# Substitutions in a nanobody designed against an actinomycete helix-turn-helix protein

Target, a helix-turn-helix domain-containing protein from Actinomycetes: MDELVALYGAGLSIAEVSRKFGIYTRTAAAHLVRRSVSLRQRGLALADTPEAVRLYVSGLTLVEVGLRFGVSQQAVRRAVAAAGVEIRPRGRRAKERLT

Starting nanobody (VHH): EVQLVESGGGLVQPGGSLRLSCAASGFKISKYLMSWVRQAPGKGLEWVSYILAGGNYANYADSVKGRFTISRDNSKNTLYLQMNSLRAEDTASYYCARGYYKYGGSGVWGQGTLVTVSS

Predicted complex (target, then binder):
């Protein structure tokens, strides 16, 4: 369960950690709350989408962007995809150096 | 079949203007981040601009801010680049692309249109 807390803190959603550990989302949330981990309460604000896109296209992973905004990588994924961004394979950084 | 076709390039004097067009077929540009990139003779690709789906947010390379404007007309499925105050260093082939070009994820590019800025 320490891995569950670490993955959530790295930006994975409750749904993602629940699938990884084969448990219900309520069970994963209960573990996080019992460990005094604050649950992320909302998705990415619409006003933050342009900056999230800028960071993502500049090379940050969905996890890294989520940490910047205090939201899950899935929230970032939904927001940048809604902005028309085609998502890179999971967890991979850009192949080229930023200019 | 997915296709992008650029047009509007040509020879122009420094300080002049051109408007590039990119006609898309096989998909709706309203659903994608769309980009312009350019390649000067003998140089690598340089990102110029992108516009988010929905058409309200655009971003530009520092070298073109204030001079270039990206826009789209979703009813014509066409992307535009208005280029004002052109300089010799803007000489390049200009490509439109679906998505952000650096990652190569989309691979949907036009064949380009040549812009030459010369006295």

Residues are numbered sequentially along each chain, without an antibody numbering scheme. All structures and binding changes described here are computational predictions, untested by measurement.

The site combines a helical surface, bearing the target's Pro50, Val53 and Val57, with its Ala83–Arg88 segment. The nanobody's Tyr50, Leu52, Tyr57 and Tyr100 cover the helical surface, while its Leu33 and Ala53 form backbone hydrogen bonds with target Gly84 and Ala83, respectively. Target Glu86 meets the binder's Tyr32 and Arg98, and binder Tyr103 reaches target Arg88 and Ala94.

## Round 1: Tyr32Gln + Tyr100Leu

With Tyr32Gln + Tyr100Leu, the nanobody is predicted to bind much more weakly than the starting design. Tyr32 in CDR1 lies against target Glu86, and Tyr100 in CDR3 against target Val57. The variant cannot be placed reliably, so its contacts are unknown. Losing two broad aromatic surfaces is a plausible cause, and the starting design stays.

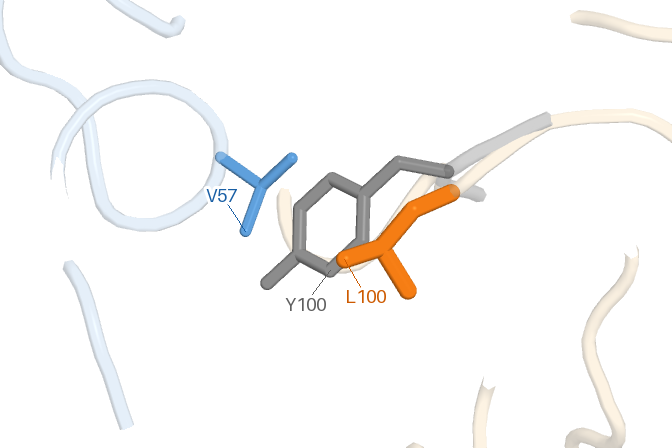
Tyr100Leu, overlaid on the earlier pose near target Val57, with the old side chain gray, the new one orange and target residues blue. Throughout, dashed lines are the polar contacts of just the one model drawn; the discussion ignores those that don't recur across predictions.

## Round 2: Ile29Val + Gly54Ile

Ile29Val + Gly54Ile is predicted to bind more tightly and becomes the best design so far. CDR1 position 29 makes no lasting contact with either side chain. In CDR2, Gly54 makes none, whereas isoleucine reaches target Thr49 and Ala83, and nearby Leu52 gains contact with target Pro50. Extra nonpolar packing is the likeliest explanation, although the two substitutions are not separated.

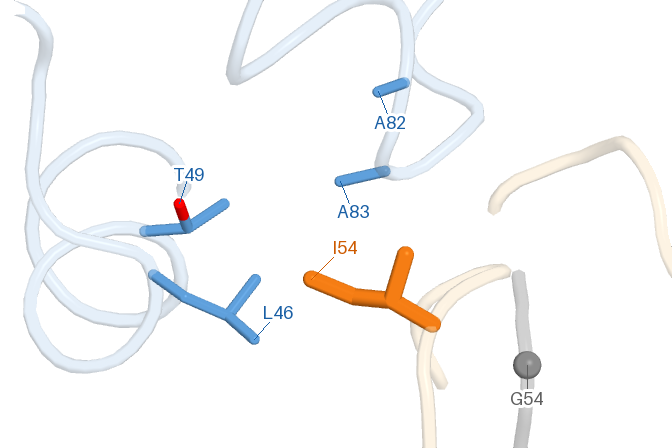
Gly54Ile beside target Leu46, Thr49, Ala82 and Ala83.

## Round 3: Arg98Thr + Tyr100Glu

Predicted binding is much weaker with Arg98Thr + Tyr100Glu, and the pair is dropped. No dependable pose emerges. In CDR3, threonine cannot reproduce the salt bridge from Arg98 to target Glu86, and glutamate introduces a charge where Tyr100 covers the nonpolar target Val57. Either could be costly.

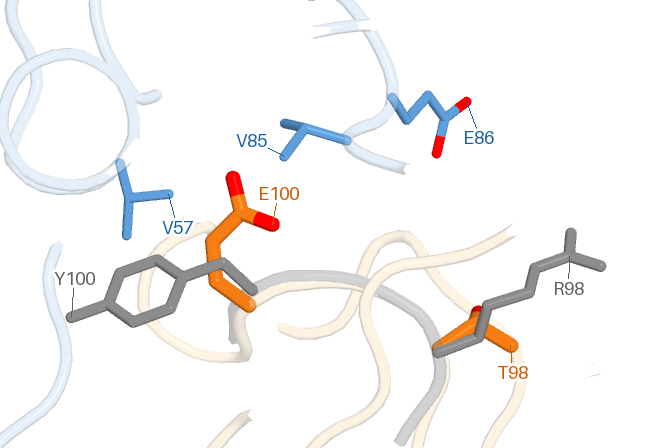
Tyr100Glu and Arg98Thr with target Val57, Val85 and Glu86.

## Round 4: Asn56Gly + Tyr57Phe

Asn56Gly + Tyr57Phe is predicted to bind about as tightly as the best design so far and is not adopted. Both positions are in CDR2. Residue 56 has no stable contact before or after, and Phe57 rests on target Pro50 as tyrosine does. This suggests that the contact relies on the ring, with little need for the hydroxyl.

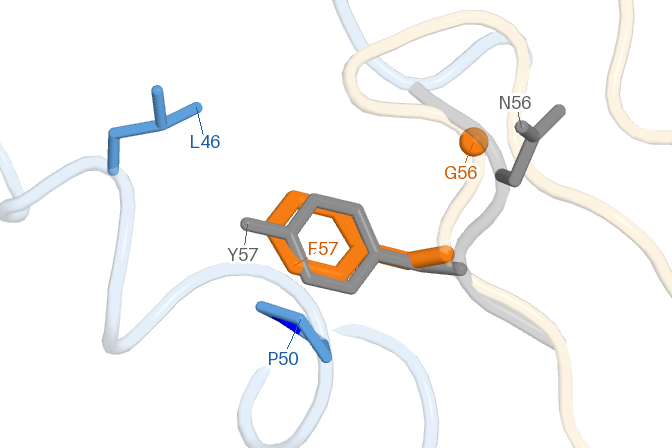
Tyr57Phe and Asn56Gly near target Leu46 and Pro50.

## Round 5: Asn59Leu + Gly99Glu + Tyr103His

The combination Asn59Leu + Gly99Glu + Tyr103His is predicted to bind far more weakly and is set aside. Its position on the target is uncertain. Beforehand, Asn59 in CDR2 only grazes target Arg54, and Gly99 in CDR3 only grazes target Glu86. Tyr103 contacts target Val57, Ser58 and Ala94 and hydrogen-bonds to the Ser58 backbone. The shorter histidine may not reach that backbone, and Glu99 could be repelled by target Glu86.

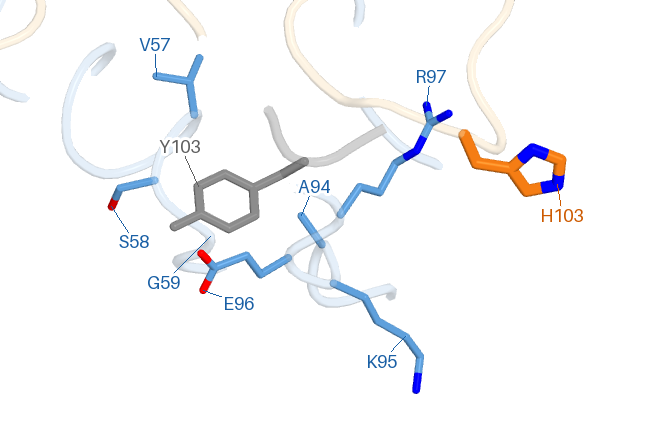
Tyr103His, overlaid on the earlier pose, with target Val57, Ser58, Gly59 and Ala94 through Arg97.

## Round 6: Ala58Thr + Lys102Gly + Gly107Ser

Tighter binding is predicted for Ala58Thr + Lys102Gly + Gly107Ser, which becomes the best design so far. CDR2 position 58 remains without a lasting contact. In CDR3, the backbone hydrogen bond between residue 102 and target Arg97 disappears, but Ser107 forms a hydrogen bond to target Glu86, where glycine had no steady contact.

The pose also shifts: binder Tyr100 now meets target Tyr56 and Val85 and hydrogen-bonds to target Arg88. Glycine at 102 may let the loop settle differently, and a serine hydroxyl suits a carboxylate, but the gain cannot be assigned to one substitution.

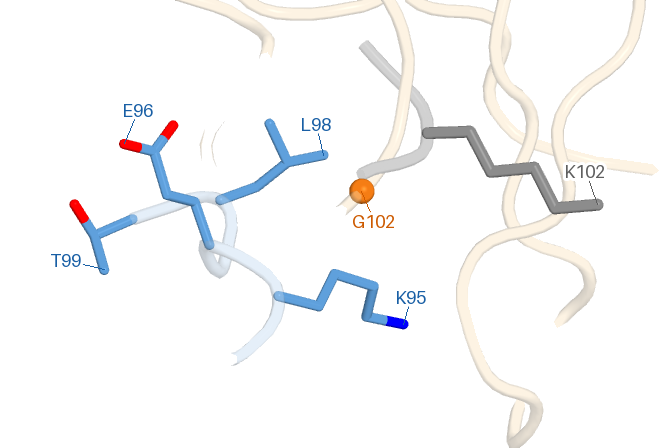
Lys102Gly near target Lys95, Glu96, Leu98 and Thr99.

## Round 7: Tyr50Ile + Tyr103His

Tyr50Ile + Tyr103His is predicted to bind much more weakly and is not kept. The model finds no convincing placement. Tyr50 in CDR2 covers target Val57, which the shorter, branched isoleucine may fail to do. Tyr103 lies along target Ser58 and Gly59 and hydrogen-bonds to the Ser58 backbone. Histidine there has now accompanied two large predicted losses, though never alone.

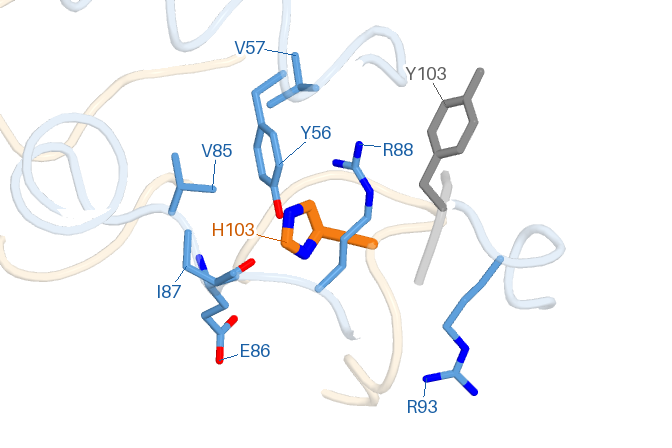
Tyr103His, overlaid on the earlier pose, with target Tyr56, Val57, Val85 through Arg88, and Arg93.

## Round 8: Tyr57Phe + Ser106Ala

With Tyr57Phe + Ser106Ala, the nanobody is predicted to bind more tightly, so both are carried forward. Phe57 preserves the contact with target Pro50, and CDR3 position 106 has no persistent contact as serine or alanine. The contacts do not explain the gain. Tyr57Phe was part of a neutral pair in round 4, so Ala106 or the altered background may matter.

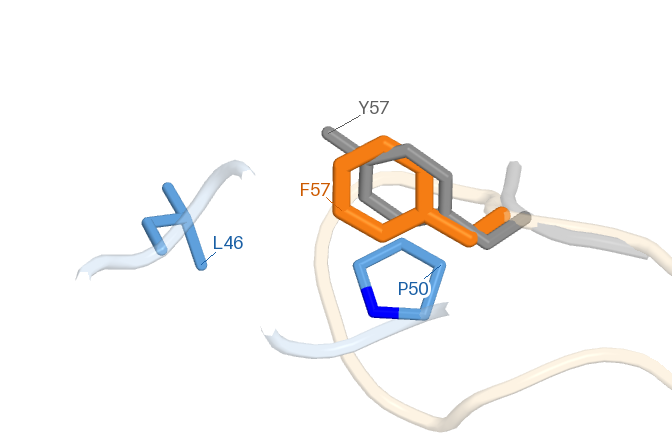
Tyr57Phe beside target Leu46 and Pro50.

## Round 9: Tyr50Gln + Leu52Glu

Much weaker binding is predicted for Tyr50Gln + Leu52Glu, and neither is retained. No trustworthy pose is obtained. In the best design so far, Tyr50 covers target Val53 and Val57, and Leu52 covers target Val53 and Ala83. These hydrocarbon surfaces offer little to repay stripping water from an amide or a carboxylate, which probably accounts for the loss.

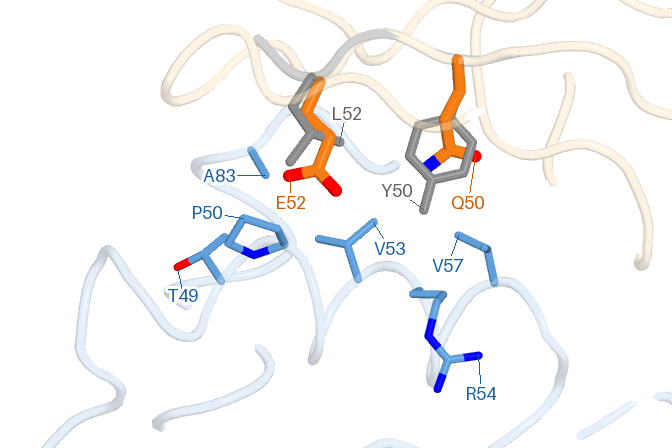
Leu52Glu and Tyr50Gln, overlaid on the earlier pose, with target Thr49, Pro50, Val53, Arg54, Val57 and Ala83.

## Round 10: Tyr50Asp + Phe57Gly + Gly102Pro

Tyr50Asp + Phe57Gly + Gly102Pro is predicted to bind far more weakly and is discarded. Its binding mode is unresolved. The substitutions remove the ring over target Val53 and Val57 and the ring over target Pro50, leaving a short acid and no side chain, respectively. Gly102 has no steady contact, but proline could restrict the shape of CDR3.

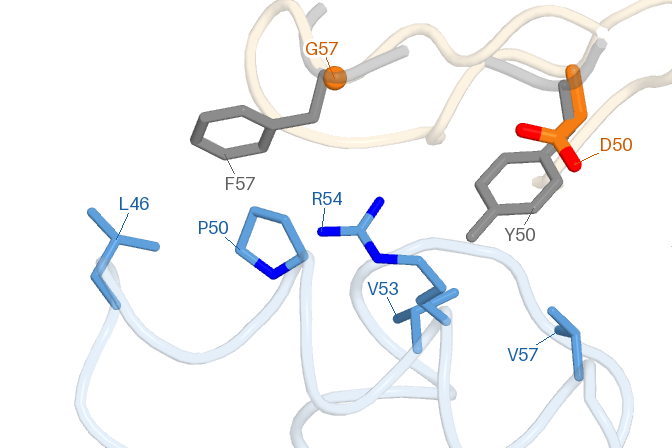
Tyr50Asp and Phe57Gly with target Leu46, Pro50, Val53, Arg54 and Val57.

## Round 11: Ile54Met + Arg98Tyr + Ser107Asn

For Ile54Met + Arg98Tyr + Ser107Asn, the prediction is much weaker binding, and the best design so far stands. The variant has no reliable pose. Both polar partners of target Glu86 are altered: tyrosine cannot supply the charge of Arg98, and asparagine may not match the hydrogen-bond geometry of Ser107. Methionine might also fit target Thr49 and Ala83 less well than isoleucine.

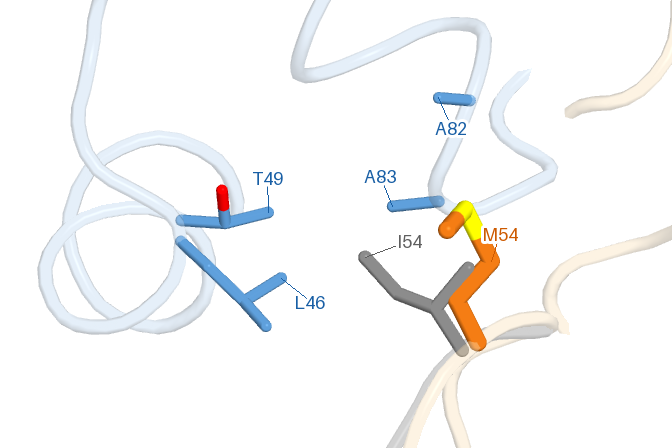
Ile54Met, overlaid on the earlier pose, with target Leu46, Thr49, Ala82 and Ala83.

## Round 12: Tyr101Gly + Ser107Asp

The nanobody carrying Tyr101Gly + Ser107Asp is predicted to bind much more weakly and is not pursued. CDR3 residue 101 is peripheral, brushing target Val57 and Arg97 as tyrosine and target Leu98 as glycine. Asp107, however, replaces a hydrogen bond to target Glu86 with a nearby like charge.

The binder's Arg98 and Tyr32 both lose their contacts with target Glu86, and its Tyr100 leaves target Tyr56, although its Ile54 gains target Leu46. Repulsion probably unsettles the whole group around the glutamate.

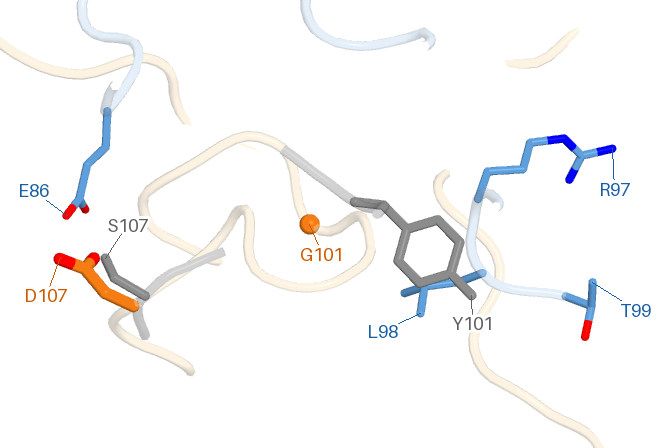
Tyr101Gly and Ser107Asp with target Glu86, Arg97, Leu98 and Thr99.

## Round 13: Leu33Phe + Phe57Gln + Arg98Tyr

A large predicted weakening follows Leu33Phe + Phe57Gln + Arg98Tyr, so the set is dropped. The complex cannot be modelled with confidence. Leu33 in CDR1 sits against target Val85, and a bulkier ring could disturb its backbone hydrogen bond with target Gly84. The variant also gives up the aromatic partner of target Pro50 and the salt bridge to target Glu86.

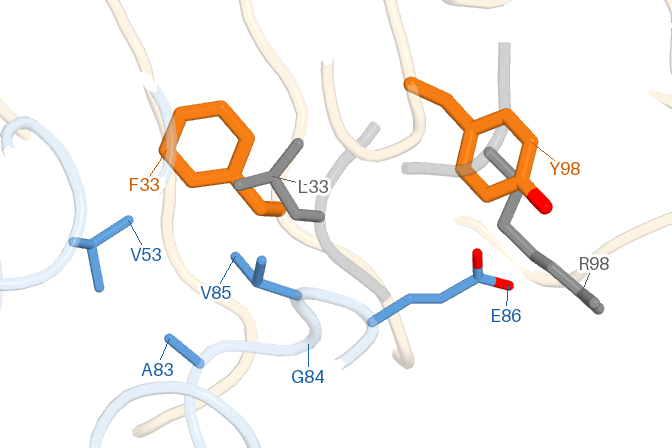
Leu33Phe and Arg98Tyr with target Val53 and Ala83 through Glu86.

## Round 14: Tyr32Met + Gly105Ala

Tyr32Met + Gly105Ala is predicted to bind far more weakly and is not adopted. Met32 still lies against target Glu86, and CDR3 residue 105 still only skims that glutamate, so the contacts do not explain the loss. A flat ring may fit better at 32, or the loop may need glycine's flexibility at 105.

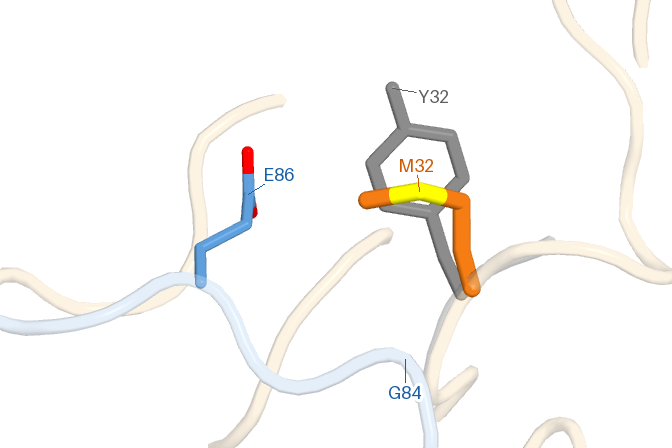
Tyr32Met beside target Gly84 and Glu86.

## Round 15: Tyr32His + Ile54Ala + Asn59Tyr

With Tyr32His + Ile54Ala + Asn59Tyr, predicted binding is much weaker, and the best design so far is unchanged. His32 makes only glancing contact with target Gly84 and Glu86, Ala54 no longer holds target Thr49 and Ala83, and binder Tyr50 loses target Val53. Tyr59, replacing an asparagine that grazes target Arg54, gains packing and a hydrogen bond to the backbone at target Pro50. These additions apparently cannot offset the losses.

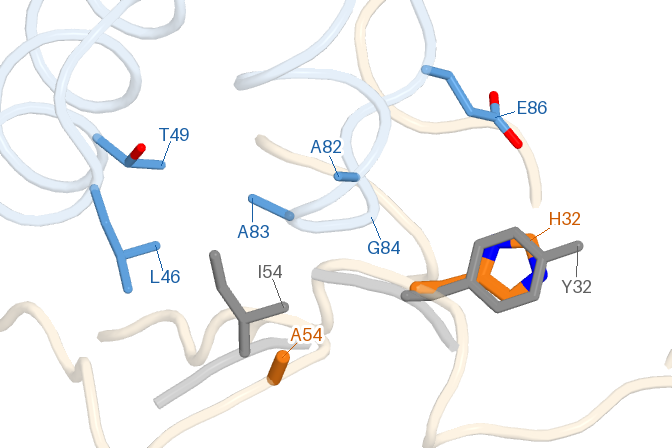
Ile54Ala and Tyr32His with target Leu46, Thr49, Ala82, Ala83, Gly84 and Glu86.

## Round 16: Lys31Tyr + Leu52Val

Lys31Tyr + Leu52Val is predicted to bind much more weakly and is set aside. CDR1 residue 31 only brushes target Gly84 in either form. Val52 keeps leucine's contact with target Ala83 but loses target Val53, suggesting that this position needs length as well as nonpolar character.

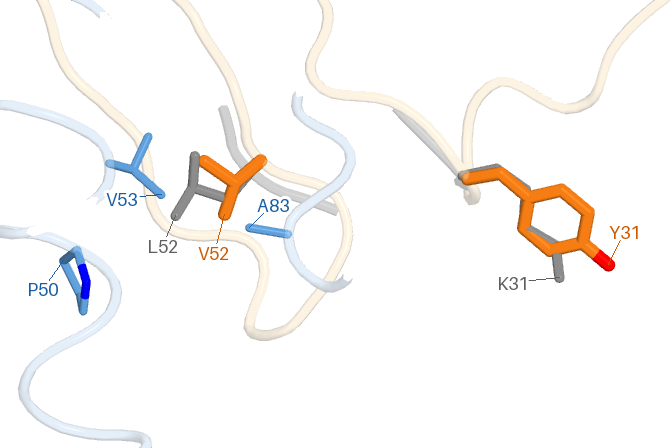
Leu52Val and Lys31Tyr with target Pro50, Val53 and Ala83.

## The final design

The best design overall comes from round 8 and carries Ile29Val + Gly54Ile + Tyr57Phe + Ala58Thr + Lys102Gly + Ser106Ala + Gly107Ser. It is predicted to bind much more tightly than the starting nanobody, with moderate confidence in the modelled interface.

Final sequence: EVQLVESGGGLVQPGGSLRLSCAASGFKVSKYLMSWVRQAPGKGLEWVSYILAIGNFTNYADSVKGRFTISRDNSKNTLYLQMNSLRAEDTASYYCARGYYGYGGASVWGQGTLVTVSS

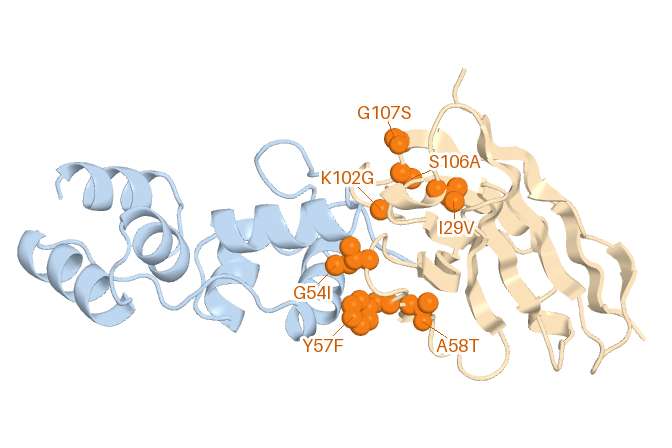
The final complex, with the target pale blue, the binder pale orange and side chains that differ from the start as orange spheres.

## What the target wants from a binder

Every round changes several residues, so preferences at single positions are inferences. Over the target's helical surface, the predictions favor large nonpolar or aromatic side chains in CDR2: Tyr50 over target Val53 and Val57, Leu52 over target Val53 and Ala83, Ile54 against target Thr49 and Ala83, and a ring at 57 on target Pro50. The binder's Leu33 and Ala53 maintain backbone pairing with target Gly84 and Ala83.

Around target Glu86, they favor the binder's positively charged Arg98, a small hydrogen-bond donor such as Ser107, and the ring of Tyr32. Tyrosine also suits CDR3 positions 100 and 103, combining packing with hydrogen bonds to target Arg88 and the target Ser58 backbone, respectively.

The predictions disfavor acidic residues near target Glu86, polar or shortened side chains over the nonpolar patch, removal of the Arg98 charge, and replacement of the tyrosines at binder positions 32, 50, 100 and 103.